# Mutating a nanobody against an HPF/RaiA family protein

The surface this nanobody covered was mostly helical: a patch of leucine, glycine and alanine edged by charged and polar side chains. It belonged to an HPF/RaiA family ribosome-associated protein from Actinomycetes. Every structure and binding outcome here was computed, not measured in an experiment.

Target sequence: MSGTEIGPTGTLEERLRLGVGFAAADRLRVLGALSALAPHLSGWEHDQVDLEVSLKDTGGTDQKVTLQAWLAGRAHLVATSHERDLDHALADVRKDLIRQIEGERSRREPRERRKTRKRTT

Starting nanobody: QVQLVETGGGLVQPGGSLKLSCAASGSISNFNAMGWYRQAPGKQRELVATMTEGIGGSSEDSVKGRFTISRDNAKNTVYLQMNSLKPEDTAVYYCNAYDSSNFNGQYWGQGTQVTVSS

Here is the predicted structure of the unmutated complex.
């Protein structure tokens, strides 16, 4: 483990905000569901990352989970899911955001060119 | 079918200690997050401590320095060491675990009562 004082999982824990639709009691659930996102944030310092997850129309026919990311040097990233099962919706937005993060990185800097060995799962 | 079973609750005097355990039974996925919530009468359930894969253990500010979470991954068991207990720690303590790999998500135990009273 290389020696920065803020690792990727520490960044997720500190910079993820629960927005509308999620209560403080949902925090373990949300962190558990989104934890695989953490290694993909390693390209940014702690203060360069802001994340928010929110939930509209809880339990209704238009239920939507939105995961947003503001990463320094990147356009605003947004992932949404209408899955009725909240845990599936959280997994969807996690996977979508990871794909957006890694897809844009691959386009700008073709694979394995410049020391981005810490991509994960 | 996974079940979470809490043990270690009870009656203790202020300043005392308890250690809560939460063991998972049944056919088990690896939980990527486990932790403890508590609920006092008439209050909302609140997070106490979490153990998250890749992060380690963390305690909420109201119990930081007094409560320590730990985990035995081989047994799928999480512990909460509770020291310097105060009457305001009186609550039902619930184990909570999350398994992102199977999309069933969240599991809860039945709770164990902790009472801090002289």
């Amino acid at each position: 483990m290389s020696g920065t004082e803020i690792g990727p999982t520490g960044t997720l824990e500190e910079r993820l905000r629960l927005g509308v639709g999620f209560a403080a009691a949902d925090r373990l659930r949300v962190l558990g569901a989104l934890s695989a996102l953490a290694p993909h944030l390693s390209g940014w310092e702690h203060d360069q990352v802001d994340l928010e997850v929110s939930l509209k129309d809880t339990g209704g026919t238009d239920q939507k989970v939105t995961l947003q990311a503001w990463l320094a040097g990147r356009a605003h990233l947004v992932a949404t899911s209408h899955e009725r099962d909240l845990d599936h919706a959280l997994a969807d937005v996690r996977k979508d955001l990871i794909r957006q993060i890694e897809g844009e990185r691959s386009r700008r800097e073709p694979r394995e060119r410049r020391k981005t060995r810490k991509r994960t799962t | 079918q996974v079940q979470l079973v809490e043990t270690g609750g009870g009656l203790v005097q202020p300043g005392g200690s308890l250690k809560l355990s939460c063991a998972a039974s049944g056919s088990i996925s690896n939980f990527n997050a486990m932790g403890w919530y508590r609920q006092a009468p008439g209050k909302q359930r609140e997070l106490v401590a979490t153990m998250t894969e890749g992060i380690g253990g963390s305690s909420e500010d109201s119990v930081k320095g007094r409560f320590t979470i730990s985990r035995d991954n081989a047994k799928n068991t999480v512990y909460l060491q509770m020291n310097s207990l105060k009457p305001e720690d009186t609550a039902v303590y619930y184990c909570n675990a999350y398994d992102s790999s199977n999309f069933n998500g969240q599991y809860w135990g039945q709770g164990t009562q902790v009472t801090v009273s002289s």

Residues are numbered sequentially along each chain, not by an antibody scheme. At the start, the binder's Ala33, Tyr37, Thr50 and Asn96 gathered around target Leu28. In CDR3, binder Tyr98 lay across target Arg29, Gly32 and Ala33 and hydrogen-bonded to Asp87. In CDR2, binder Ile55 and Ser58 met target Glu13.

1. When the binder carried T52V/G57A/N102R, its predicted affinity rose. Binder Thr52 had only grazed target Ser35, whereas Val52 rested against target Leu31, a plausible hydrophobic gain. Binder Ala57 made no lasting contact, and Arg102 brushed target Asp87. As the pose shifted, binder Tyr37 gained hydrogen bonds to the target backbone at Ala24 and Arg27, while binder Asn32 lost its bond to target Ser35. This variant became the running best.

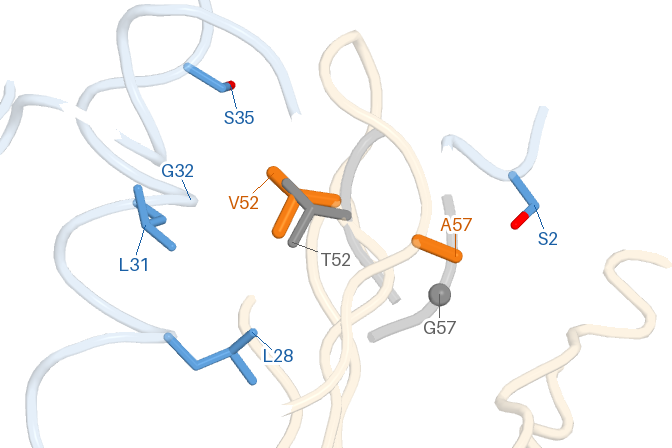
T52V and G57A near target Leu28, Leu31 and Ser35, with old side chains gray, new ones orange and target residues blue. Only one of the repeated predictions is pictured each time, with dashes for its possible hydrogen bonds; some don't hold up in repeat predictions, and the text doesn't count them.

2. Introduced into the running best, G35T/A57Q/A97F produced a large loss in predicted binding, and the nanobody could not be placed reliably. Binder Gly35 and Ala97 had both sat just within reach of target Leu28, so larger side chains may have crowded it.

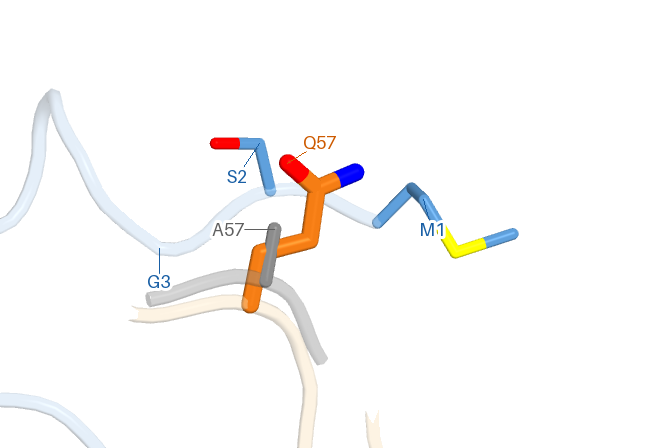
A57Q, overlaid on the earlier pose, near target Met1, Ser2 and Gly3.

3. With A97D/Y98L/S100F installed, the nanobody was predicted to be a far inferior binder, with no dependable pose. Removing the binder's Tyr98 ring and hydroxyl could have been costly, as could putting a charge beside hydrophobic target Leu28 or adding bulk near target Gly32.

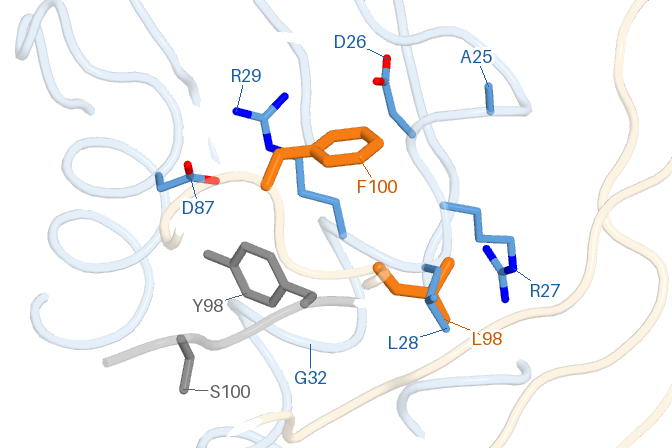
Y98L and S100F, overlaid on the earlier pose, with target Arg29, Gly32 and Asp87.

4. T50I/I55L/Y98A was computed to strongly disfavor complex formation. Binder Ile50 still met target Leu28, and Leu55 traded target Glu13 for Leu31. Binder Ala98 only skimmed target Leu28 and Arg29, lacking the tyrosine's broad contact and its hydrogen bond to target Asp87. That seemed the likeliest cause, though it was not tested alone.

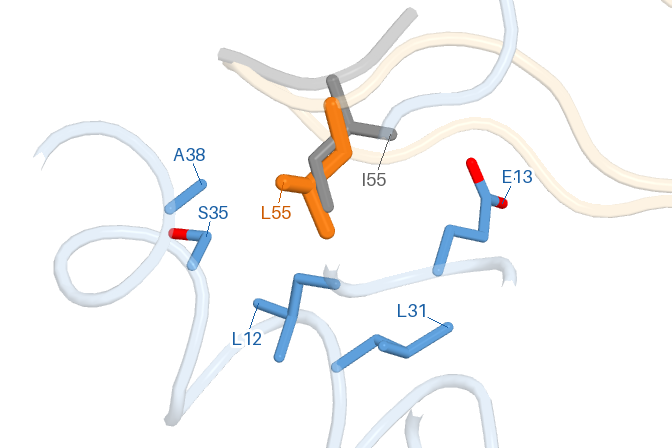
I55L among target Leu12, Glu13, Leu31 and Ser35.

5. With E53K/G54Y/D99R in place, the target was expected to be held more tightly. Binder Gly54 had made no stable contact, but Tyr54 spread over target Ser35, Ala36 and Pro39, small residues that suit a flat ring. Binder Lys53 stayed marginal and Arg99 had no regular partner. The pose moved, giving binder Ser101 a backbone hydrogen bond with target His88 but bringing binder Glu60 near the like-charged target Glu13. Binder Tyr37 lost its recently gained bonds, and Tyr98 its bond to target Asp87. All three mutations were carried forward.

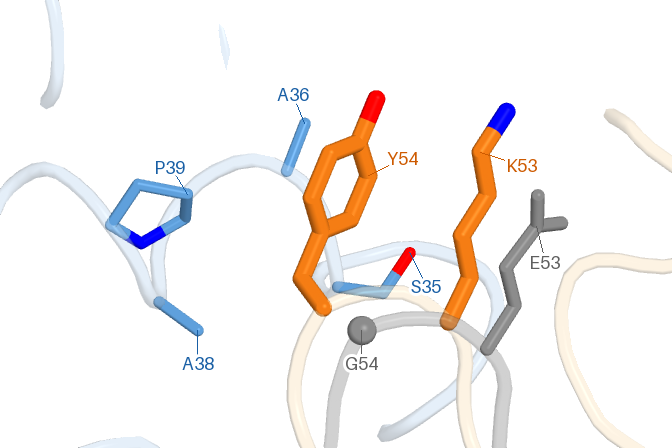
G54Y and E53K beside target Ser35, Ala36 and Pro39.

6. When the binder carried N32E/G105S/Q106W, its predicted affinity fell sharply. Binder Glu32 lost the hydrogen bond that asparagine had made to the backbone of target Gly32, probably because a carboxylate cannot donate one. Binder Ser101 also left target His88. Binder Ser105 leaned on target Asp87 and Trp106 stayed against target Arg29, apparently without compensating.

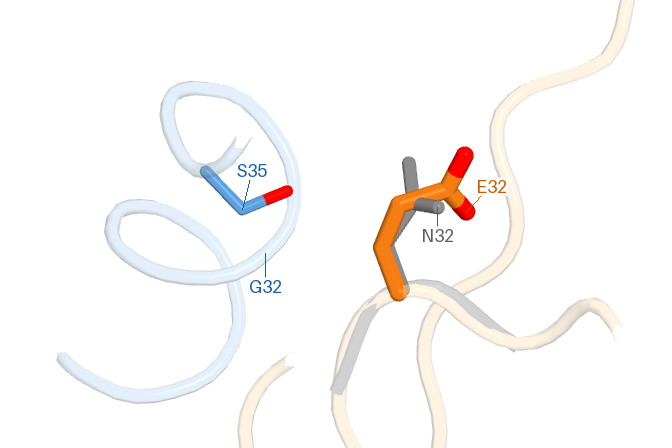
N32E next to target Gly32 and Ser35.

7. Introduced into the running best, S29I/M34I/Y54R produced a loss in modelled binding. Binder positions 29 and 34 had little or no target contact before or after. Binder Arg54 kept target Ala36 but gave up Ser35 and Pro39, suggesting that a flexible, charged chain covered this patch less well than a ring.

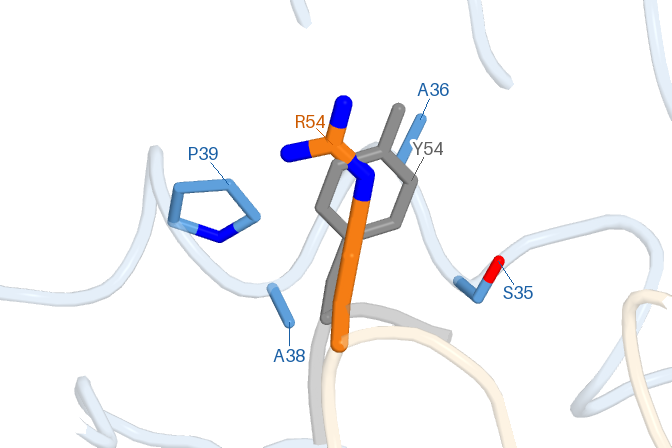
Y54R with target Ser35, Ala36 and Pro39.

8. With A33W/A97F installed, the design was predicted to be a much poorer binder, and its placement became uncertain. Both binder alanines had been close to target Leu28, where there was probably no room for two aromatic side chains.

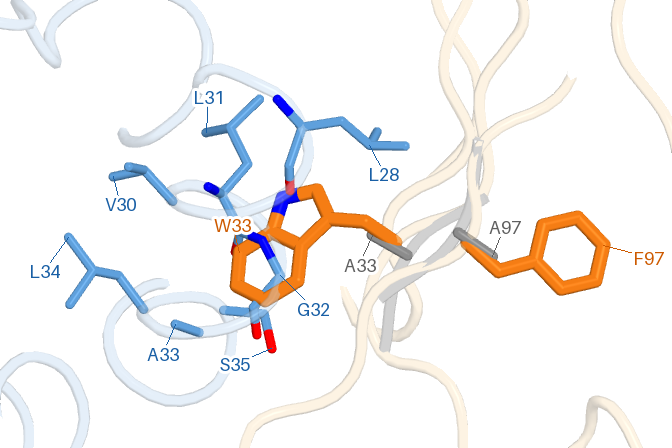
A33W and A97F, overlaid on the earlier pose, near target Leu28, Leu31 and Gly32.

9. Y54Q/I55Y was predicted to weigh heavily against complex formation. Binder Gln54 let go of the patch that Tyr54 had covered, while Tyr55 met target Ala38 and Pro39 instead of Leu12 and Glu13. In the shifted pose, binder Asn32 and Ser101 also lost their hydrogen bonds, so the disturbance reached beyond CDR2.

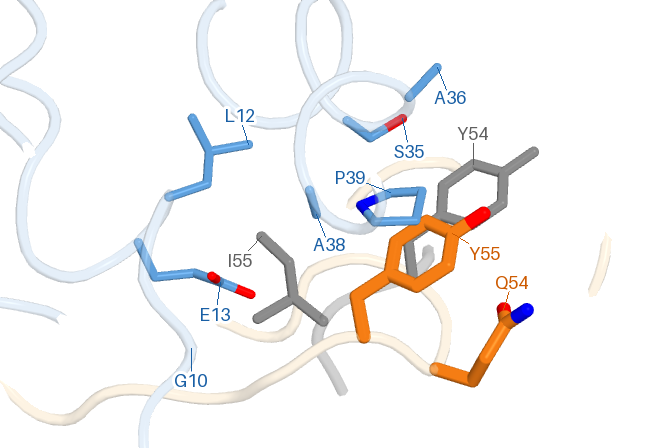
I55Y and Y54Q with target Leu12, Glu13, Ala38 and Pro39.

10. With G35Y/V52I/I55L in place, the target was expected to be held far more weakly. No trustworthy pose emerged. The two CDR2 mutations were chemically mild, which made a tyrosine replacing glycine next to target Leu28 the main suspect.

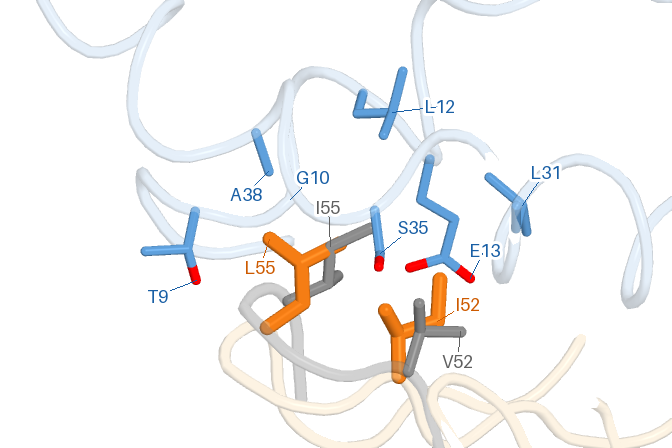
I55L and V52I, overlaid on the earlier pose, near target Leu12, Glu13 and Leu31.

11. When the binder carried G35K/K53R/Y98N, its computed affinity dropped steeply, and the complex had no reliable arrangement. Binder position 53 had been peripheral. More plausibly, Lys35 brought bulk and charge toward target Leu28, or Asn98 was too short to stand in for the binder's tyrosine.

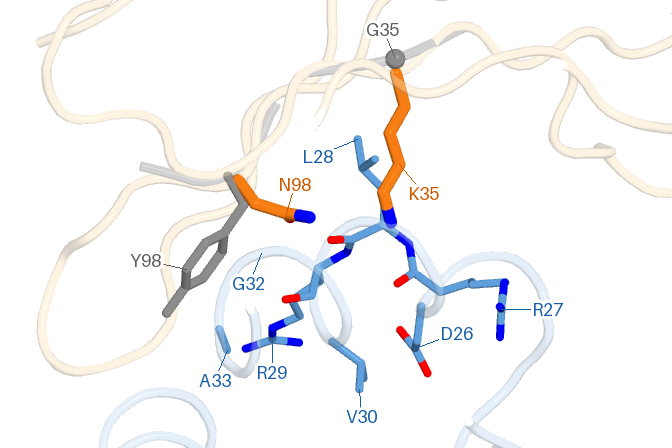
Y98N and G35K, overlaid on the earlier pose, with target Leu28, Arg29 and Gly32.

12. Introduced into the running best, G35V/I55L/N96H produced a large loss in predicted binding and left the pose unresolved. Binder Gly35 and Asn96 had both bordered target Leu28, so enlarging them may have spoiled the fit around it.

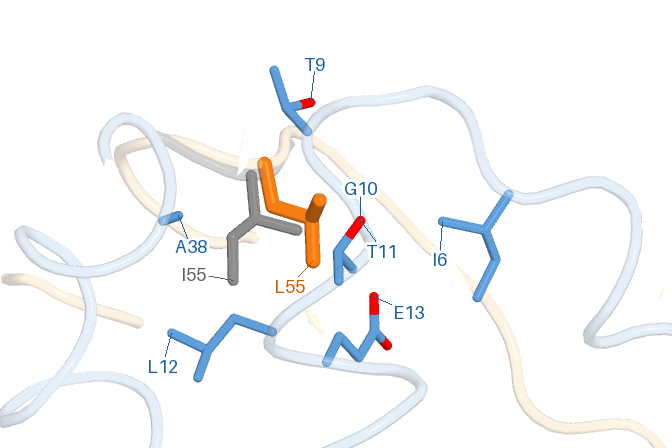
I55L, overlaid on the earlier pose, near target Thr9, Leu12 and Glu13.

13. With G35T/Q106E installed, the nanobody was modelled as a far inferior binder, again without a credible pose. A glutamate at binder position 106 might have suited neighboring target Arg29, so suspicion fell on the loss of binder Gly35, although that mutation was not isolated.

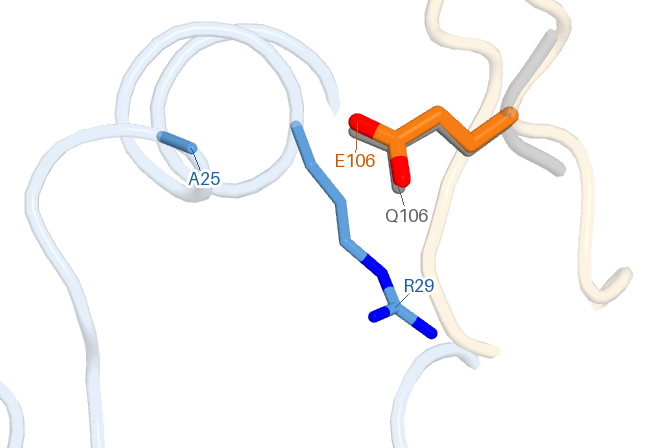
Q106E, overlaid on the earlier pose, beside target Ala25 and Arg29.

14. S58N/Y98T/S101N was computed to strongly disfavor complex formation. In a shifted pose, binder Asn58 preserved the hydrogen bond to target Glu13 and reached Pro8. However, binder Thr98 retained only target Arg29, and Asn101 lost hold of target Asp87 and His88. The reduced CDR3 contact probably outweighed anything gained in CDR2.

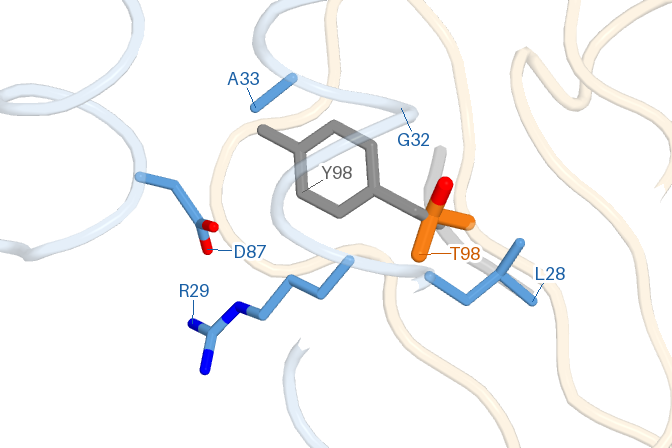
Y98T with target Arg29, Gly32, Ala33 and Asp87.

15. With V52T/I55V/S101P in place, the target was expected to be held much more weakly. The pose moved, and binder Thr52 hydrogen-bonded to target Glu13 instead of touching Leu31. Binder Val55 lost target Leu12 and the backbone bond with Thr9. Binder Pro101 stayed against target Asp87 and His88 without its predecessor's backbone bond. Giving up both leucine contacts may have mattered, as may proline's rigidity.

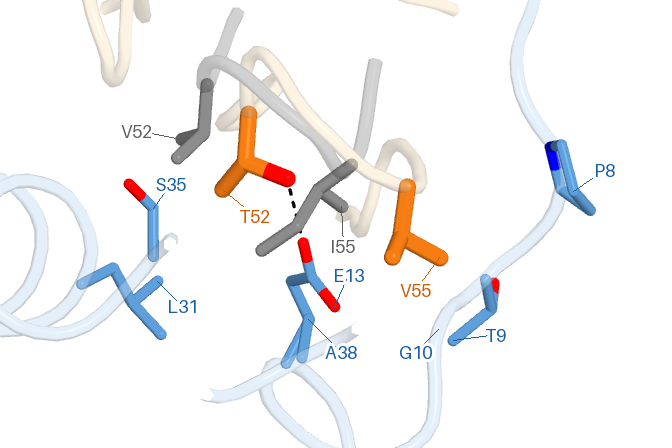
I55V and V52T near target Gly10, Glu13 and Leu31.

16. When the binder carried Y54L/I55L/Q106N, its predicted affinity held about steady. Binder Leu54 reached only target Ala36, but Leu55 touched target Leu12, Glu13, Leu31 and Ser35, and Asn106 kept target Arg29. Binder Lys53 gained a backbone hydrogen bond with target Ser35 and Trp108 met target Ala25, while bonds from binder positions 32, 55 and 101 disappeared. Gains and losses seemed to cancel, and the running best was unchanged.

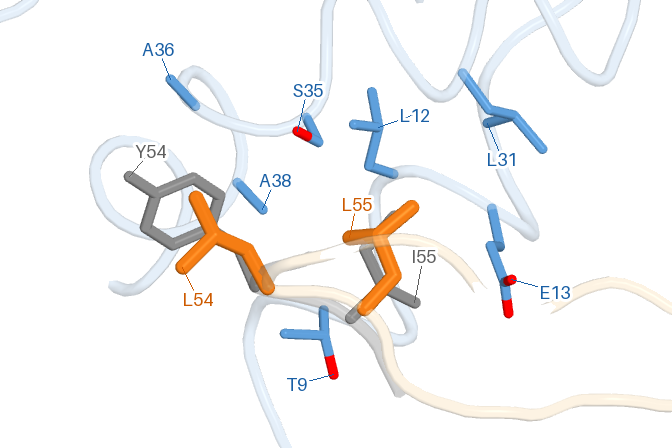
I55L and Y54L among target Leu12, Leu31, Ser35 and Ala36.

17. Introduced into the running best, F103S/Q106N produced a gain in predicted binding. Binder Phe103 by then had no consistent partner, whereas Ser103 hydrogen-bonded to target Asp85, suggesting that a small hydroxyl suited this acidic edge. Binder Asn106 remained against target Arg29, and Tyr98 recovered its bond to target Asp87, though binder Asn32 and Ser101 lost theirs. Both mutations were kept.

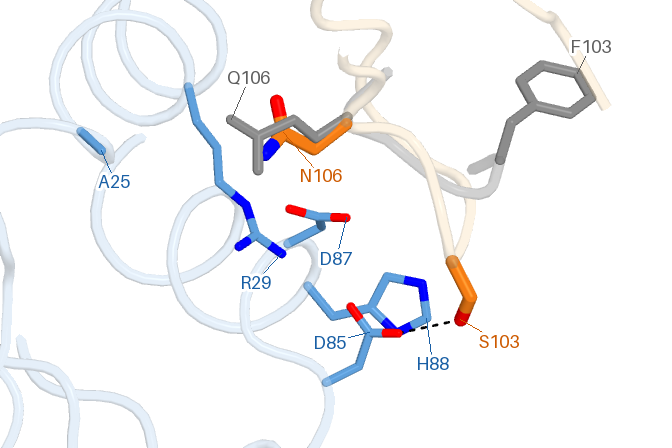
Q106N and F103S with target Arg29, Asp85 and Asp87.

18. With I55V/A97G/Y98H installed, the design was predicted to be an inferior binder. Binder Val55 kept target Leu12 but lost Glu13, and Gly97 still only grazed target Leu28. Binder His98 covered the same residues as tyrosine without the hydrogen bond to target Asp87. Keeping a ring may explain why this loss was milder than in the other trials that replaced Tyr98.

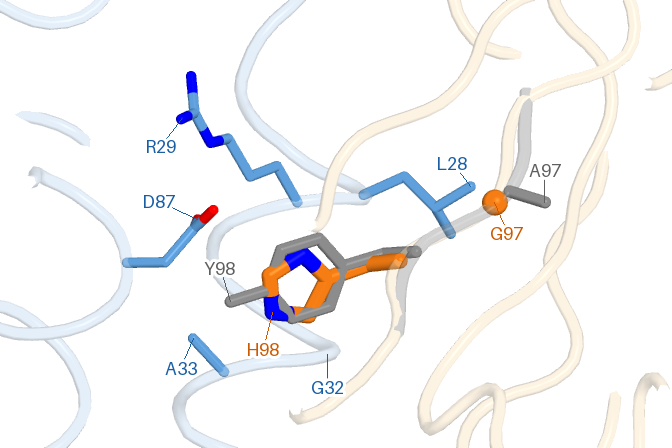
Y98H and A97G near target Leu28, Arg29, Gly32 and Asp87.

The best design overall came from trial 17 and was predicted to bind far better than the start, with a confidently modelled interface. It carried T52V/E53K/G54Y/G57A/D99R/N102R/F103S/Q106N.

Final nanobody: QVQLVETGGGLVQPGGSLKLSCAASGSISNFNAMGWYRQAPGKQRELVATMVKYIGASSEDSVKGRFTISRDNAKNTVYLQMNSLKPEDTAVYYCNAYRSSRSNGNYWGQGTQVTVSS

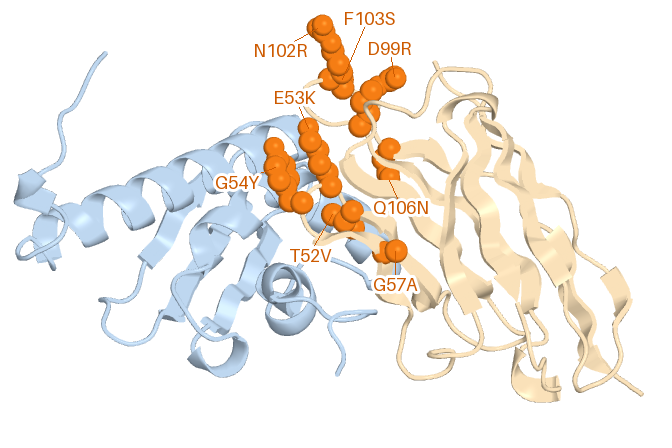
The whole final complex, with the target pale blue, the binder pale orange and side chains that differ from the start as orange spheres.

Against this target, the predictions favored a close fit around target Leu28, formed by binder Ala33, Tyr37, Thr50 and Asn96, with Gly35 and Ala97 left small. They also favored tyrosine at binder position 98, its ring across target Arg29, Gly32 and Ala33 and its hydroxyl available to Asp87.

Around that core, they favored hydrophobic side chains at binder positions 52 and 55, facing target Leu31 and Leu12, and a tyrosine at binder position 54 over target Ser35, Ala36 and Pro39, although leucines at both 54 and 55 were tolerated alongside Q106N. Small polar residues suited the acidic edges, with binder Ser58 at target Glu13 and binder Ser103 at target Asp85. Because mutations always came in groups, these individual roles remain inferences. The clearest predicted hazards were adding bulk or charge beside target Leu28 and removing the binder's Tyr98 ring.